The target was glycine cleavage system protein H from Periweissella.

Target sequence: MSEKWYWTVEGADGRVRIGLTDQTRTELGDVSFVDLPKIGTVLAIGDALASIEATKAVLDFDTPFAGTVVAVNTVAIDKPSILSNSSQDDNWLVVLKN

Starting binder sequence: SKLEELKEALKELEEEFKEFEETKDVEYYYNKNKELYEELLRKGLLKKPSALLEIWFKKFERIKNGNINKVIDIVEKIFRHIKHQIKKAIEEAQ

The two are predicted to dock like this:
């Protein structure tokens, strides 16, 4: 299948962790800035999930799922370069709960 | 010098953000931020416009009469990104 920009990992209680696929990180290059929503934000499909500035591109990512933001990768806010790493422990963005 | 002007701009921006957190005067601080950013570009202290800031300026103008929490949020994003641009310029000047 093509080209979802994101990977997902389902957790307990309707939680879904969302992060950047290898292909998306390759298209972005080295990430220098990320903006993420605040915990408690209620998102509908089409709402902004993340804005990323990187060496190859500046992209806005809309949420693929409705839900409430219950966790955010705060390390990435201070050190955006971790989003360029291949580990899902580094390149995740948010956890949504429906 | 360029470096000194950038450091002064960063200090001023950080003080203004503290004031914004207390007052939540979205229109006042949006205009101050936009003016600062445009001035830094005019003086050559920032070399290139930011595509992301231009997206957020347009979004502010679109939503400014709507939900105040979304307007506050966009002003916070603008503050954070201008701070990022100034810090990056300082790094490049050293």
């Amino acid at each position: 299948m093509s080209e979802k920009w994101y990977w997902t990992v389902e957790g307990a209680d309707g939680r879904v962790r969302i992060g950047l696929t290898d292909q998306t990180r390759t298209e972005l290059g080295d990430v220098s800035f990320v903006d993420l929503p605040k915990i408690g934000t209620v998102l509908a499909i089409g709402d902004a999930l993340a804005s990323i500035e990187a060496t190859k591109a500046v992209l806005d990512f809309d949420t693929p799922f409705a839900g409430t933001v219950v966790a955010v990768n705060t390390v990435a806010i201070d050190k955006p370069s971790i989003l360029s790493n291949s580990s899902q422990d580094d390149n995740w963005l948010v956890v949504l709960k429906n | 010098s360029k470096l000194e002007e950038l450091k002064e701009a960063l200090k001023e921006l950080e003080e203004e953000f503290k004031e914004f957190e207390e007052t939540k005067d979205v229109e006042y601080y949006y205009n101050k931020n936009k003016e600062l950013y445009e001035e830094l570009l005019r003086k050559g202290l920032l070399k290139k416009p930011s595509a992301l800031l231009e997206i957020w300026f347009k979004k502010f103008e679109r939503i400014k009469n709507g939900n105040i929490n979304k307007v506050i949020d966009i002003v916070e994003k603008i503050f954070r990104h201008i701070k990022h641009q100034i810090k990056k310029a300082i790094e490049e000047a050293q």

All structures and binding outcomes described here came from computation, and none was measured.

## Variant 1: positions 56 and 77

With tryptophan 56 changed to tyrosine and lysine 77 to arginine, the binder's predicted affinity rose. The starting design could not be placed reliably on the target. Now Tyr56, on helix 3, lay against target Ser51 and hydrogen-bonded to it and to Asp35, while Arg77, on helix 4, formed a salt bridge with the same aspartate. A hydroxyl and a guanidinium group plausibly suited this polar patch, though their contributions could not be separated. This variant became the template, the best design so far and the basis for further substitutions.

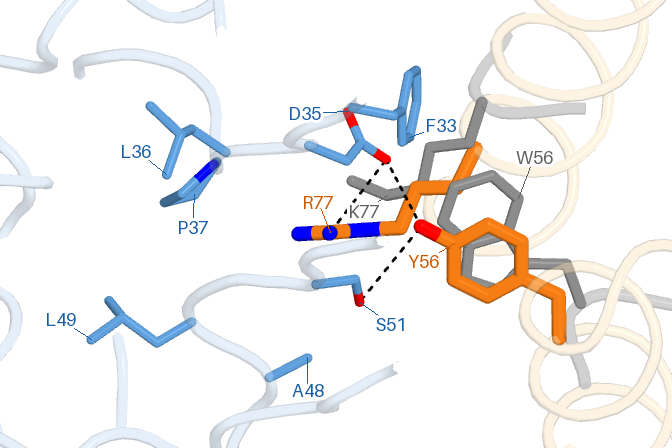
Tryptophan 56 to tyrosine and lysine 77 to arginine near target Asp35 and Ser51, with old side chains gray, new ones orange and target residues blue. The close-ups each come from a single predicted structure, whose polar contacts are dashed; only those that persist from model to model count as bonds in the text.

## Variant 2: positions 80 and 84

Changing arginine 80 to glutamate and histidine 84 to leucine, both on helix 4, greatly loosened the modelled grip and left no reliable pose. In the template, Arg80 paired with target Asp35 and His84 rested on target Phe33. Glutamate would put two negative charges together, a likely penalty, although the leucine may also have contributed.

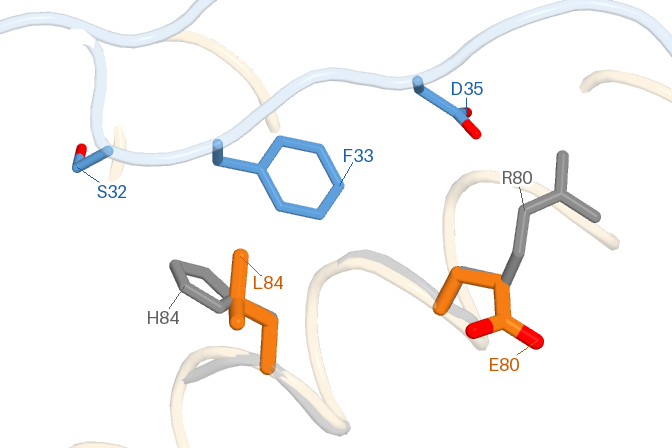
Arginine 80 to glutamate and histidine 84 to leucine, overlaid on the template's pose beside target Phe33 and Asp35.

## Variant 3: positions 51 and 84

Relative to the template, alanine 51 to tyrosine with histidine 84 to isoleucine sharply lowered predicted affinity, and the binder's placement became uncertain. Ala51, on helix 3, had touched target Val58, where a tyrosine might not fit. Branched isoleucine may also have been a poor replacement for a flat ring against target Phe33.

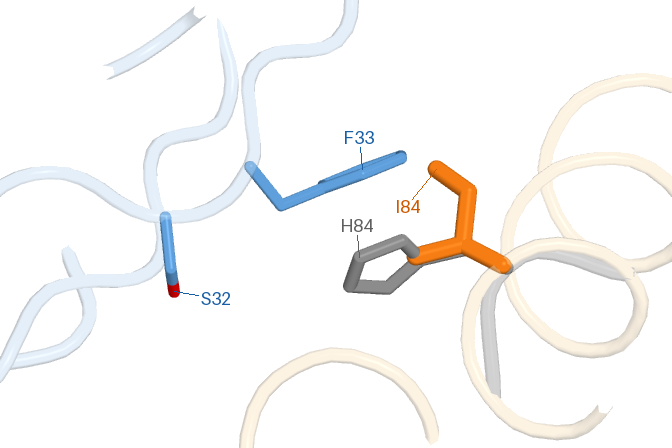
Histidine 84 to isoleucine, overlaid on the template's pose beside target Ser32 and Phe33.

## Variant 4: positions 77 and 81

Arginine 77 to lysine and histidine 81 to leucine weakened predicted binding. Lys77 kept the salt bridge to target Asp35. Leu81, on helix 4, still met target Phe33 but could not keep histidine's hydrogen bond to Glu53. Binder Ser50 and Leu52 picked up contacts with that glutamate, while Ile55 and Lys59 lost theirs with target Asp60, so the cost may have arisen partly away from the substituted positions.

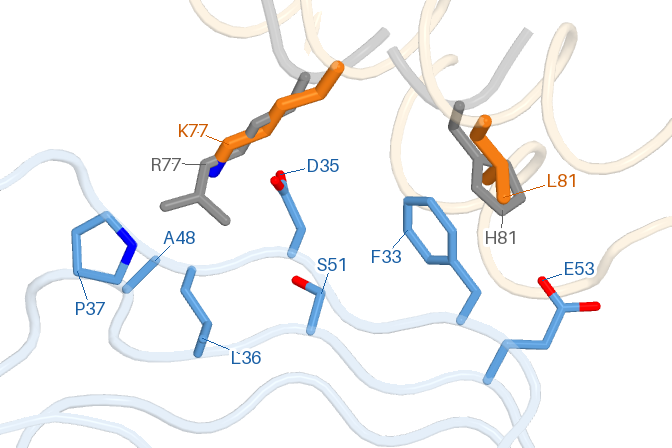
Arginine 77 to lysine and histidine 81 to leucine near target Phe33, Asp35 and Glu53.

## Variant 5: positions 81 and 84

In the modelled complex, the variant carrying histidine 81 to asparagine and histidine 84 to phenylalanine bound about as favorably as the template. Asn81 preserved both the contact with target Phe33 and the hydrogen bond to Glu53. Phe84 lay against target Ser32 and Phe33, and binder Gln85 gained a hydrogen bond to target Glu53. The added contacts brought no clear advantage, and the template was retained.

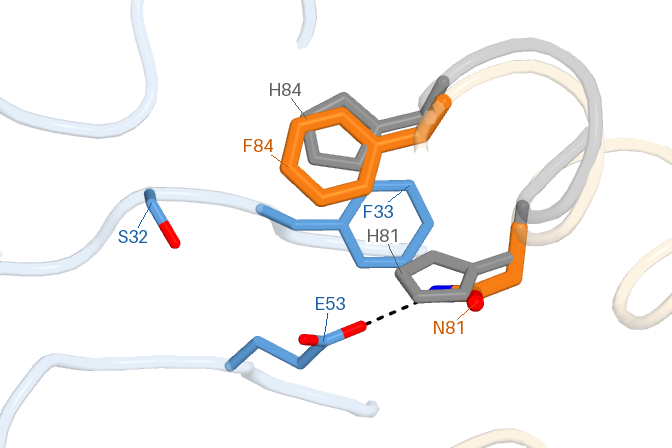
Histidine 81 to asparagine and histidine 84 to phenylalanine near target Ser32, Phe33 and Glu53.

## Variant 6: positions 52 and 84

For predicted binding, leucine 52 to phenylalanine with histidine 84 to tyrosine was very harmful, and no dependable complex emerged. Leu52, on helix 3, had nestled among target Phe33, Ser51 and Val58, with binder His84 also touching Phe33. Enlarging both side chains may have overcrowded that surface.

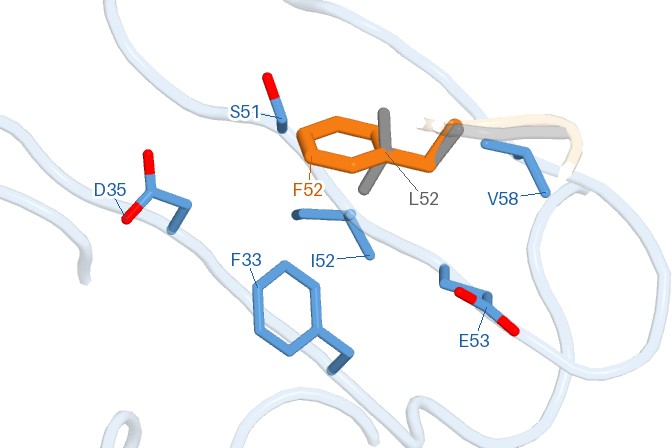
Leucine 52 to phenylalanine near target Phe33, Ser51 and Val58.

## Variant 7: positions 56 and 77

With tyrosine 56 changed to phenylalanine and arginine 77 to lysine, computed affinity fell and the pose became uncertain. Phenylalanine lacked the hydroxyl that had bonded to target Asp35 and Ser51, while lysine offered that aspartate fewer hydrogen-bond donors than arginine. The result suggested that this polar network helped position the binder.

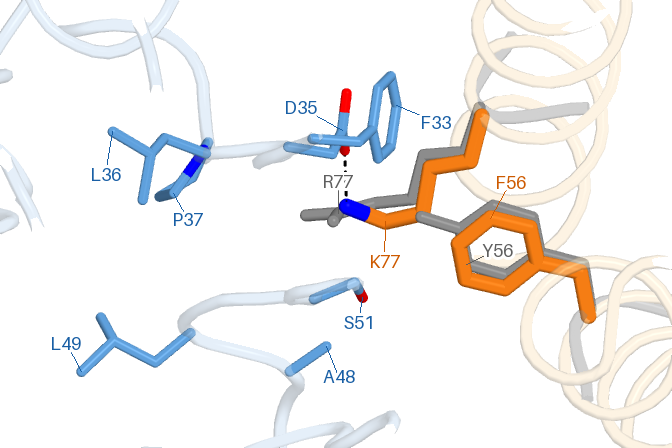
Tyrosine 56 to phenylalanine and arginine 77 to lysine near target Asp35 and Ser51.

## Variant 8: positions 34 and 81

After lysine 34 to arginine and histidine 81 to asparagine, the predicted grip was essentially unchanged. Binder position 34, on helix 2, made no lasting target contact with either side chain. Asn81 only grazed target Phe33 and this time lacked the bond to Glu53, while binder Arg77 gained a hydrogen bond to the backbone of target Leu49. Histidine thus seemed replaceable at 81, but neither substitution was kept.

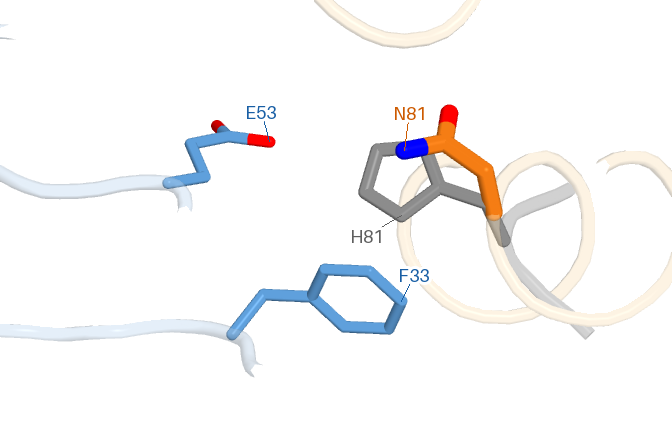
Histidine 81 to asparagine near target Phe33 and Glu53.

## Variant 9: positions 80 and 81

Against the template, arginine 80 to lysine with histidine 81 to arginine lowered predicted affinity. Lys80 still paired with target Asp35, and Arg81 touched target Phe33 while forming a salt bridge to Glu53. Binder Ile55 lost contact with target Asp60, but otherwise the contacts did little to explain the decline.

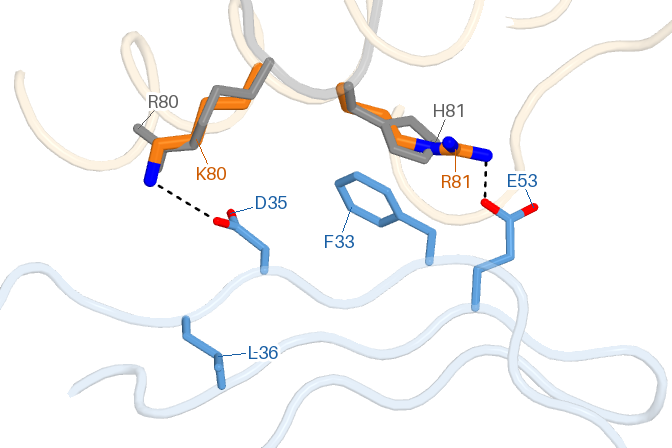
Arginine 80 to lysine and histidine 81 to arginine near target Phe33, Asp35 and Glu53.

## Variant 10: positions 59 and 85

Lysine 59 to valine and glutamine 85 to leucine severely weakened modelled binding, leaving no trustworthy pose. Lys59, on helix 3, had formed a salt bridge with target Asp60, which short, uncharged valine could not replace. Gln85, on helix 4, had only brushed target Glu53, making the lost charge the likelier, though unproven, cause.

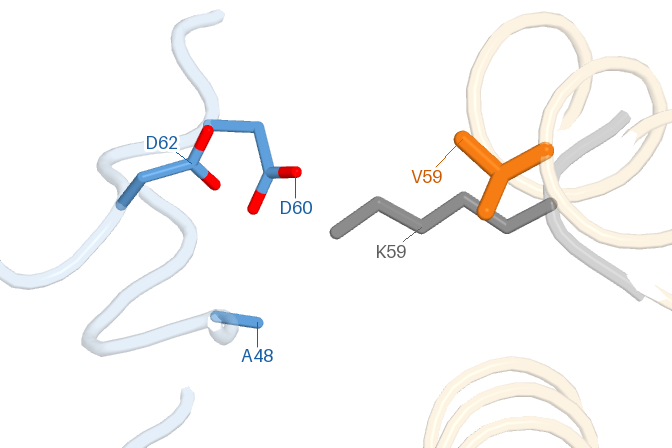
Lysine 59 to valine near target Ala48, Asp60 and Asp62.

## Variant 11: positions 76 and 80

In the calculations, the variant with glutamate 76 to tryptophan and arginine 80 to methionine bound far less favorably than the template and had no well-defined placement. The original helix 4 residues had each met an opposite charge, Glu76 at target Lys38 and Arg80 at target Asp35. Hydrophobic bulk apparently could not make up for those salt bridges.

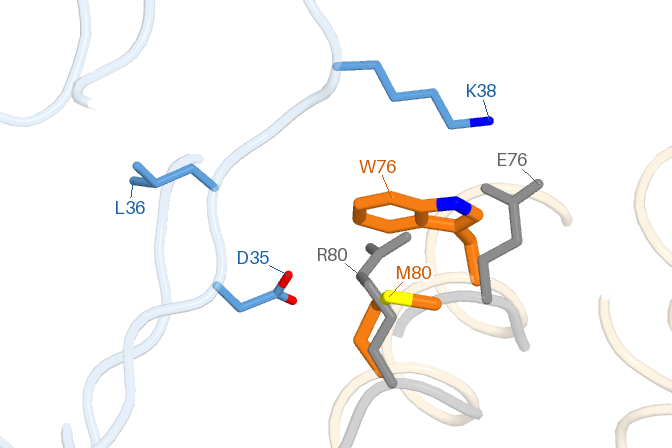
Glutamate 76 to tryptophan and arginine 80 to methionine near target Asp35 and Lys38.

## Variant 12: positions 53 and 84

For predicted binding, leucine 53 to glutamine with histidine 84 to tyrosine was highly beneficial. Tyr84 rested on target Phe33 as histidine had, and binder position 53, on helix 3, had no persistent target contact before or after. Binder Ser50 gained a hydrogen bond to target Glu53, while Ala51 left target Val58.

These modest shifts did not explain so large a gain. They did show that Tyr84 could be accommodated, which cast suspicion on Phe52 in variant 6. Both substitutions entered the template.

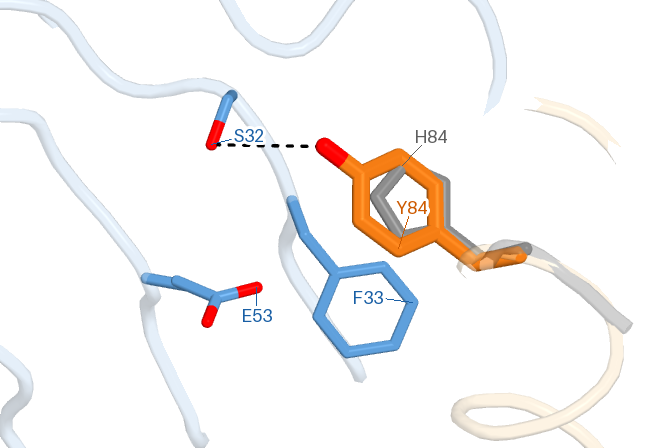
Histidine 84 to tyrosine near target Ser32, Phe33 and Glu53.

## Variant 13: positions 70 and 84

With lysine 70 changed to glutamine and tyrosine 84 to methionine, predicted affinity dropped. On helix 4, the salt bridge from Lys70 to target Asp47 became a hydrogen bond, and a flexible chain replaced the ring against target Phe33. Either change could have outweighed the new packing of binder Ile55 on target Val58 and binder Arg77 on target Asp35.

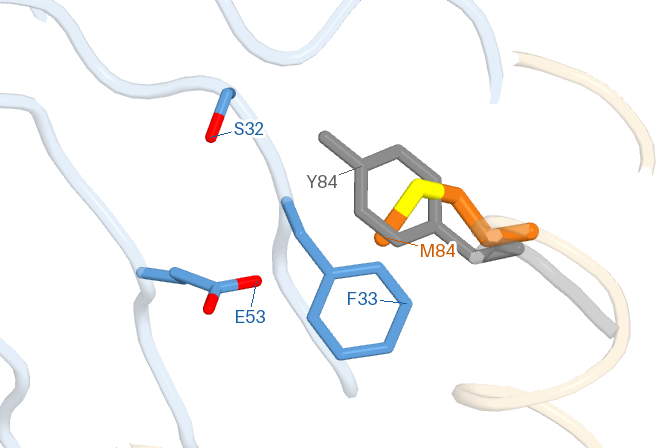
Tyrosine 84 to methionine near target Ser32, Phe33 and Glu53.

## Variant 14: positions 52 and 55

Changing leucine 52 to tyrosine and isoleucine 55 to asparagine loosened the computed grip considerably. Tyr52 still touched target Phe33, Ser51 and Val58, but traded target Glu53 for Ile52. Asn55, also on helix 3, lost isoleucine's contact with target Asp60. Binder Ser50 lost its bond to target Glu53, although Arg77 gained packing against target Asp35. A bulkier ring beside a more polar neighbor may have seated helix 3 less well.

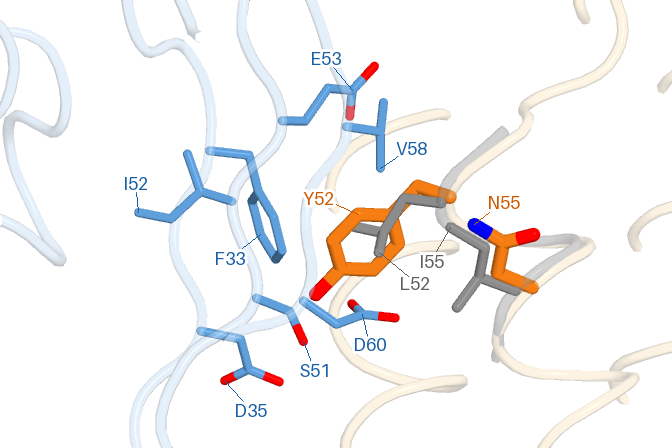
Leucine 52 to tyrosine and isoleucine 55 to asparagine near target Phe33, Val58 and Asp60.

## Variant 15: positions 1 and 84

Compared with the template, serine 1 to methionine with tyrosine 84 to histidine reduced predicted affinity. The binder's first residue had no stable target contact in either form, and His84 remained against target Phe33. The smaller ring was the more plausible cause, suggesting that tyrosine served better in this setting.

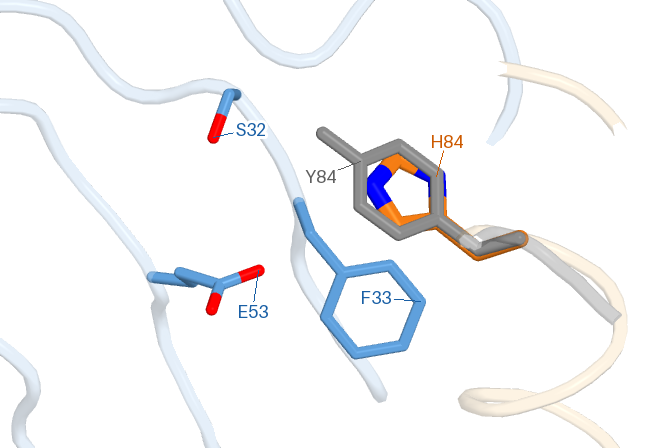
Tyrosine 84 to histidine near target Ser32, Phe33 and Glu53.

## Variant 16: positions 81 and 84

Histidine 81 to isoleucine and tyrosine 84 to histidine strengthened predicted binding. Ile81 supplied a hydrophobic surface against target Phe33, while His84 touched the same ring and took over the hydrogen bond to target Glu53. Binder Tyr56 shifted its packing from target Ser51 to Ala48 and Asp60, also hydrogen-bonding to the latter, and binder Ser50 released target Glu53.

Because His84 had accompanied a decline in variant 15, its value probably depended on its neighbor, with isoleucine providing packing and histidine the polar bond. This variant became the template.

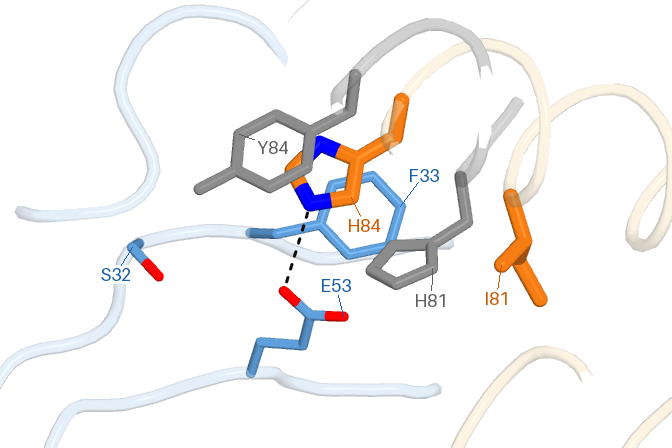
Histidine 81 to isoleucine and tyrosine 84 to histidine near target Phe33 and Glu53.

## Variant 17: positions 55 and 59

As modelled, the variant with isoleucine 55 to tyrosine and lysine 59 to arginine bound much less favorably than the template and could not be placed with confidence. Ile55 had leaned on target Asp60, while Lys59 touched target Ala48 and bridged Asp60 and Asp62. Since the positive charge was preserved, size or shape was the likelier problem.

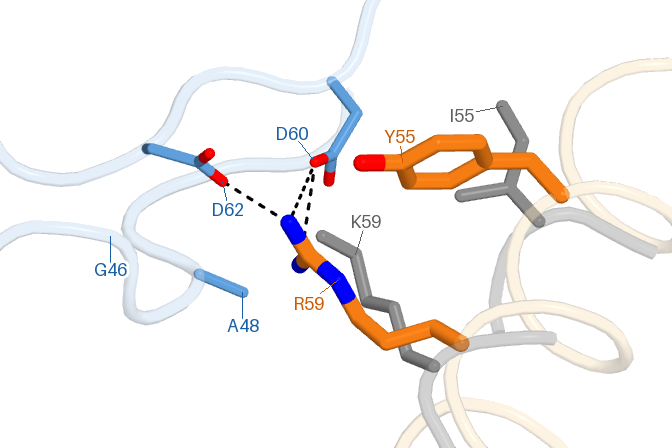
Isoleucine 55 to tyrosine and lysine 59 to arginine near target Ala48, Asp60 and Asp62.

## Variant 18: positions 74 and 80

For computed binding, isoleucine 74 to alanine with arginine 80 to lysine was very damaging. Ala74, on helix 4, lost a glancing contact with target Ala48. Lys80 kept the salt bridge to target Asp35 but lacked arginine's hydrogen bond to the Leu36 backbone.

Binder Arg77 gained contacts with target Asp35 and Ser51, yet binder Tyr56 and Lys59 left target Ala48, and binder Leu52 left target Glu53. The smaller side chains may have altered how both helices sat.

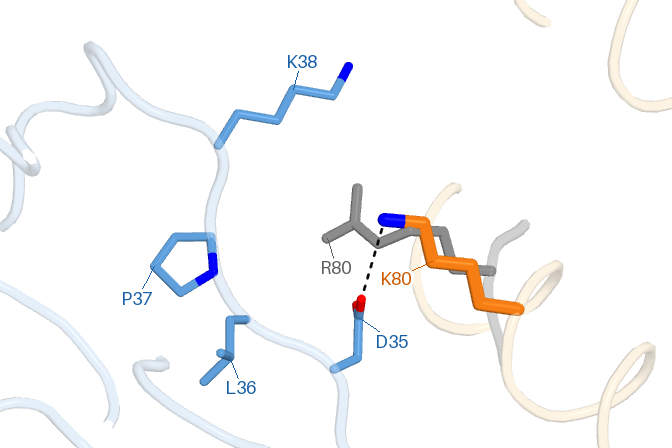
Arginine 80 to lysine near target Asp35 and Leu36.

## Variant 19: positions 52 and 73

With leucine 52 changed to proline and aspartate 73 to glutamate, predicted affinity fell steeply and no reliable pose remained. Leu52 had contacted target Phe33, Ser51, Glu53 and Val58, whereas Asp73, on helix 4, only skimmed target Thr41. Proline probably removed packing and disturbed helix 3, although it was not tested alone.

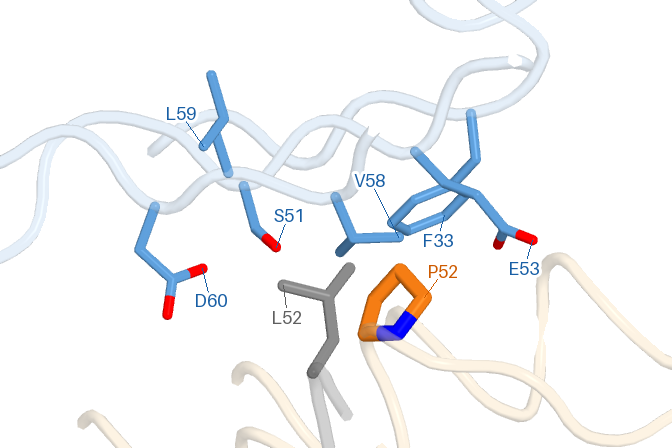
Leucine 52 to proline near target Phe33, Ser51, Glu53 and Val58.

## What the predictions favored

Variant 16 was the best design overall, with a confidently modelled interface and far better predicted binding than the start. It carried leucine 53 to glutamine, tryptophan 56 to tyrosine, lysine 77 to arginine and histidine 81 to isoleucine, while position 84 had returned to histidine.

Final binder sequence: SKLEELKEALKELEEEFKEFEETKDVEYYYNKNKELYEELLRKGLLKKPSALQEIYFKKFERIKNGNINKVIDIVERIFRIIKHQIKKAIEEAQ

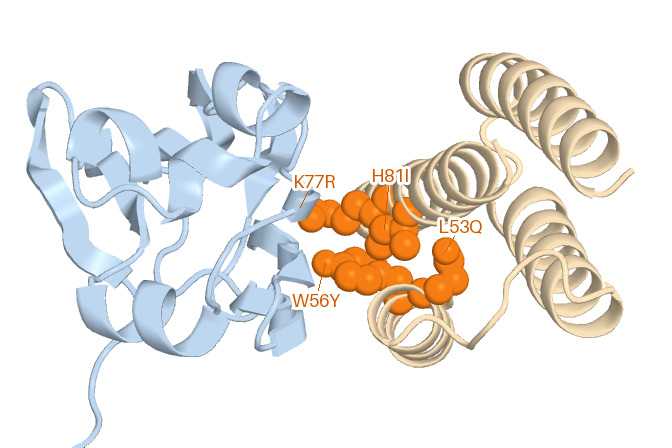
The whole final complex, with the target pale blue, the binder pale orange and side chains differing from the start as orange spheres.

Substitutions came in pairs, so preferences at single positions remained inferences. The predictions favored moderately sized hydrophobic side chains, binder Leu52 and Ile81, around target Phe33, with binder Ile55 against target Asp60. Binder position 84 did best with a ring, either tyrosine alongside His81 or, in the best design, histidine alongside Ile81. Binder Tyr56 supplied hydrogen bonds to target Ser51 and Asp60.

Around these, the predictions favored complementary charges: binder Lys59 for target Asp60 and Asp62, Lys70 for target Asp47, and Glu76 for target Lys38. Arginine appeared preferable to lysine at binder positions 77 and 80, where it reached both target Asp35 and nearby backbone atoms.

The changes to avoid, on this evidence, were aromatic rings or proline at binder position 52, tyrosine at 51, tyrosine or asparagine at 55, loss of the hydroxyl at 56, nonaromatic hydrophobic residues at 84, and removal or reversal of the paired charges.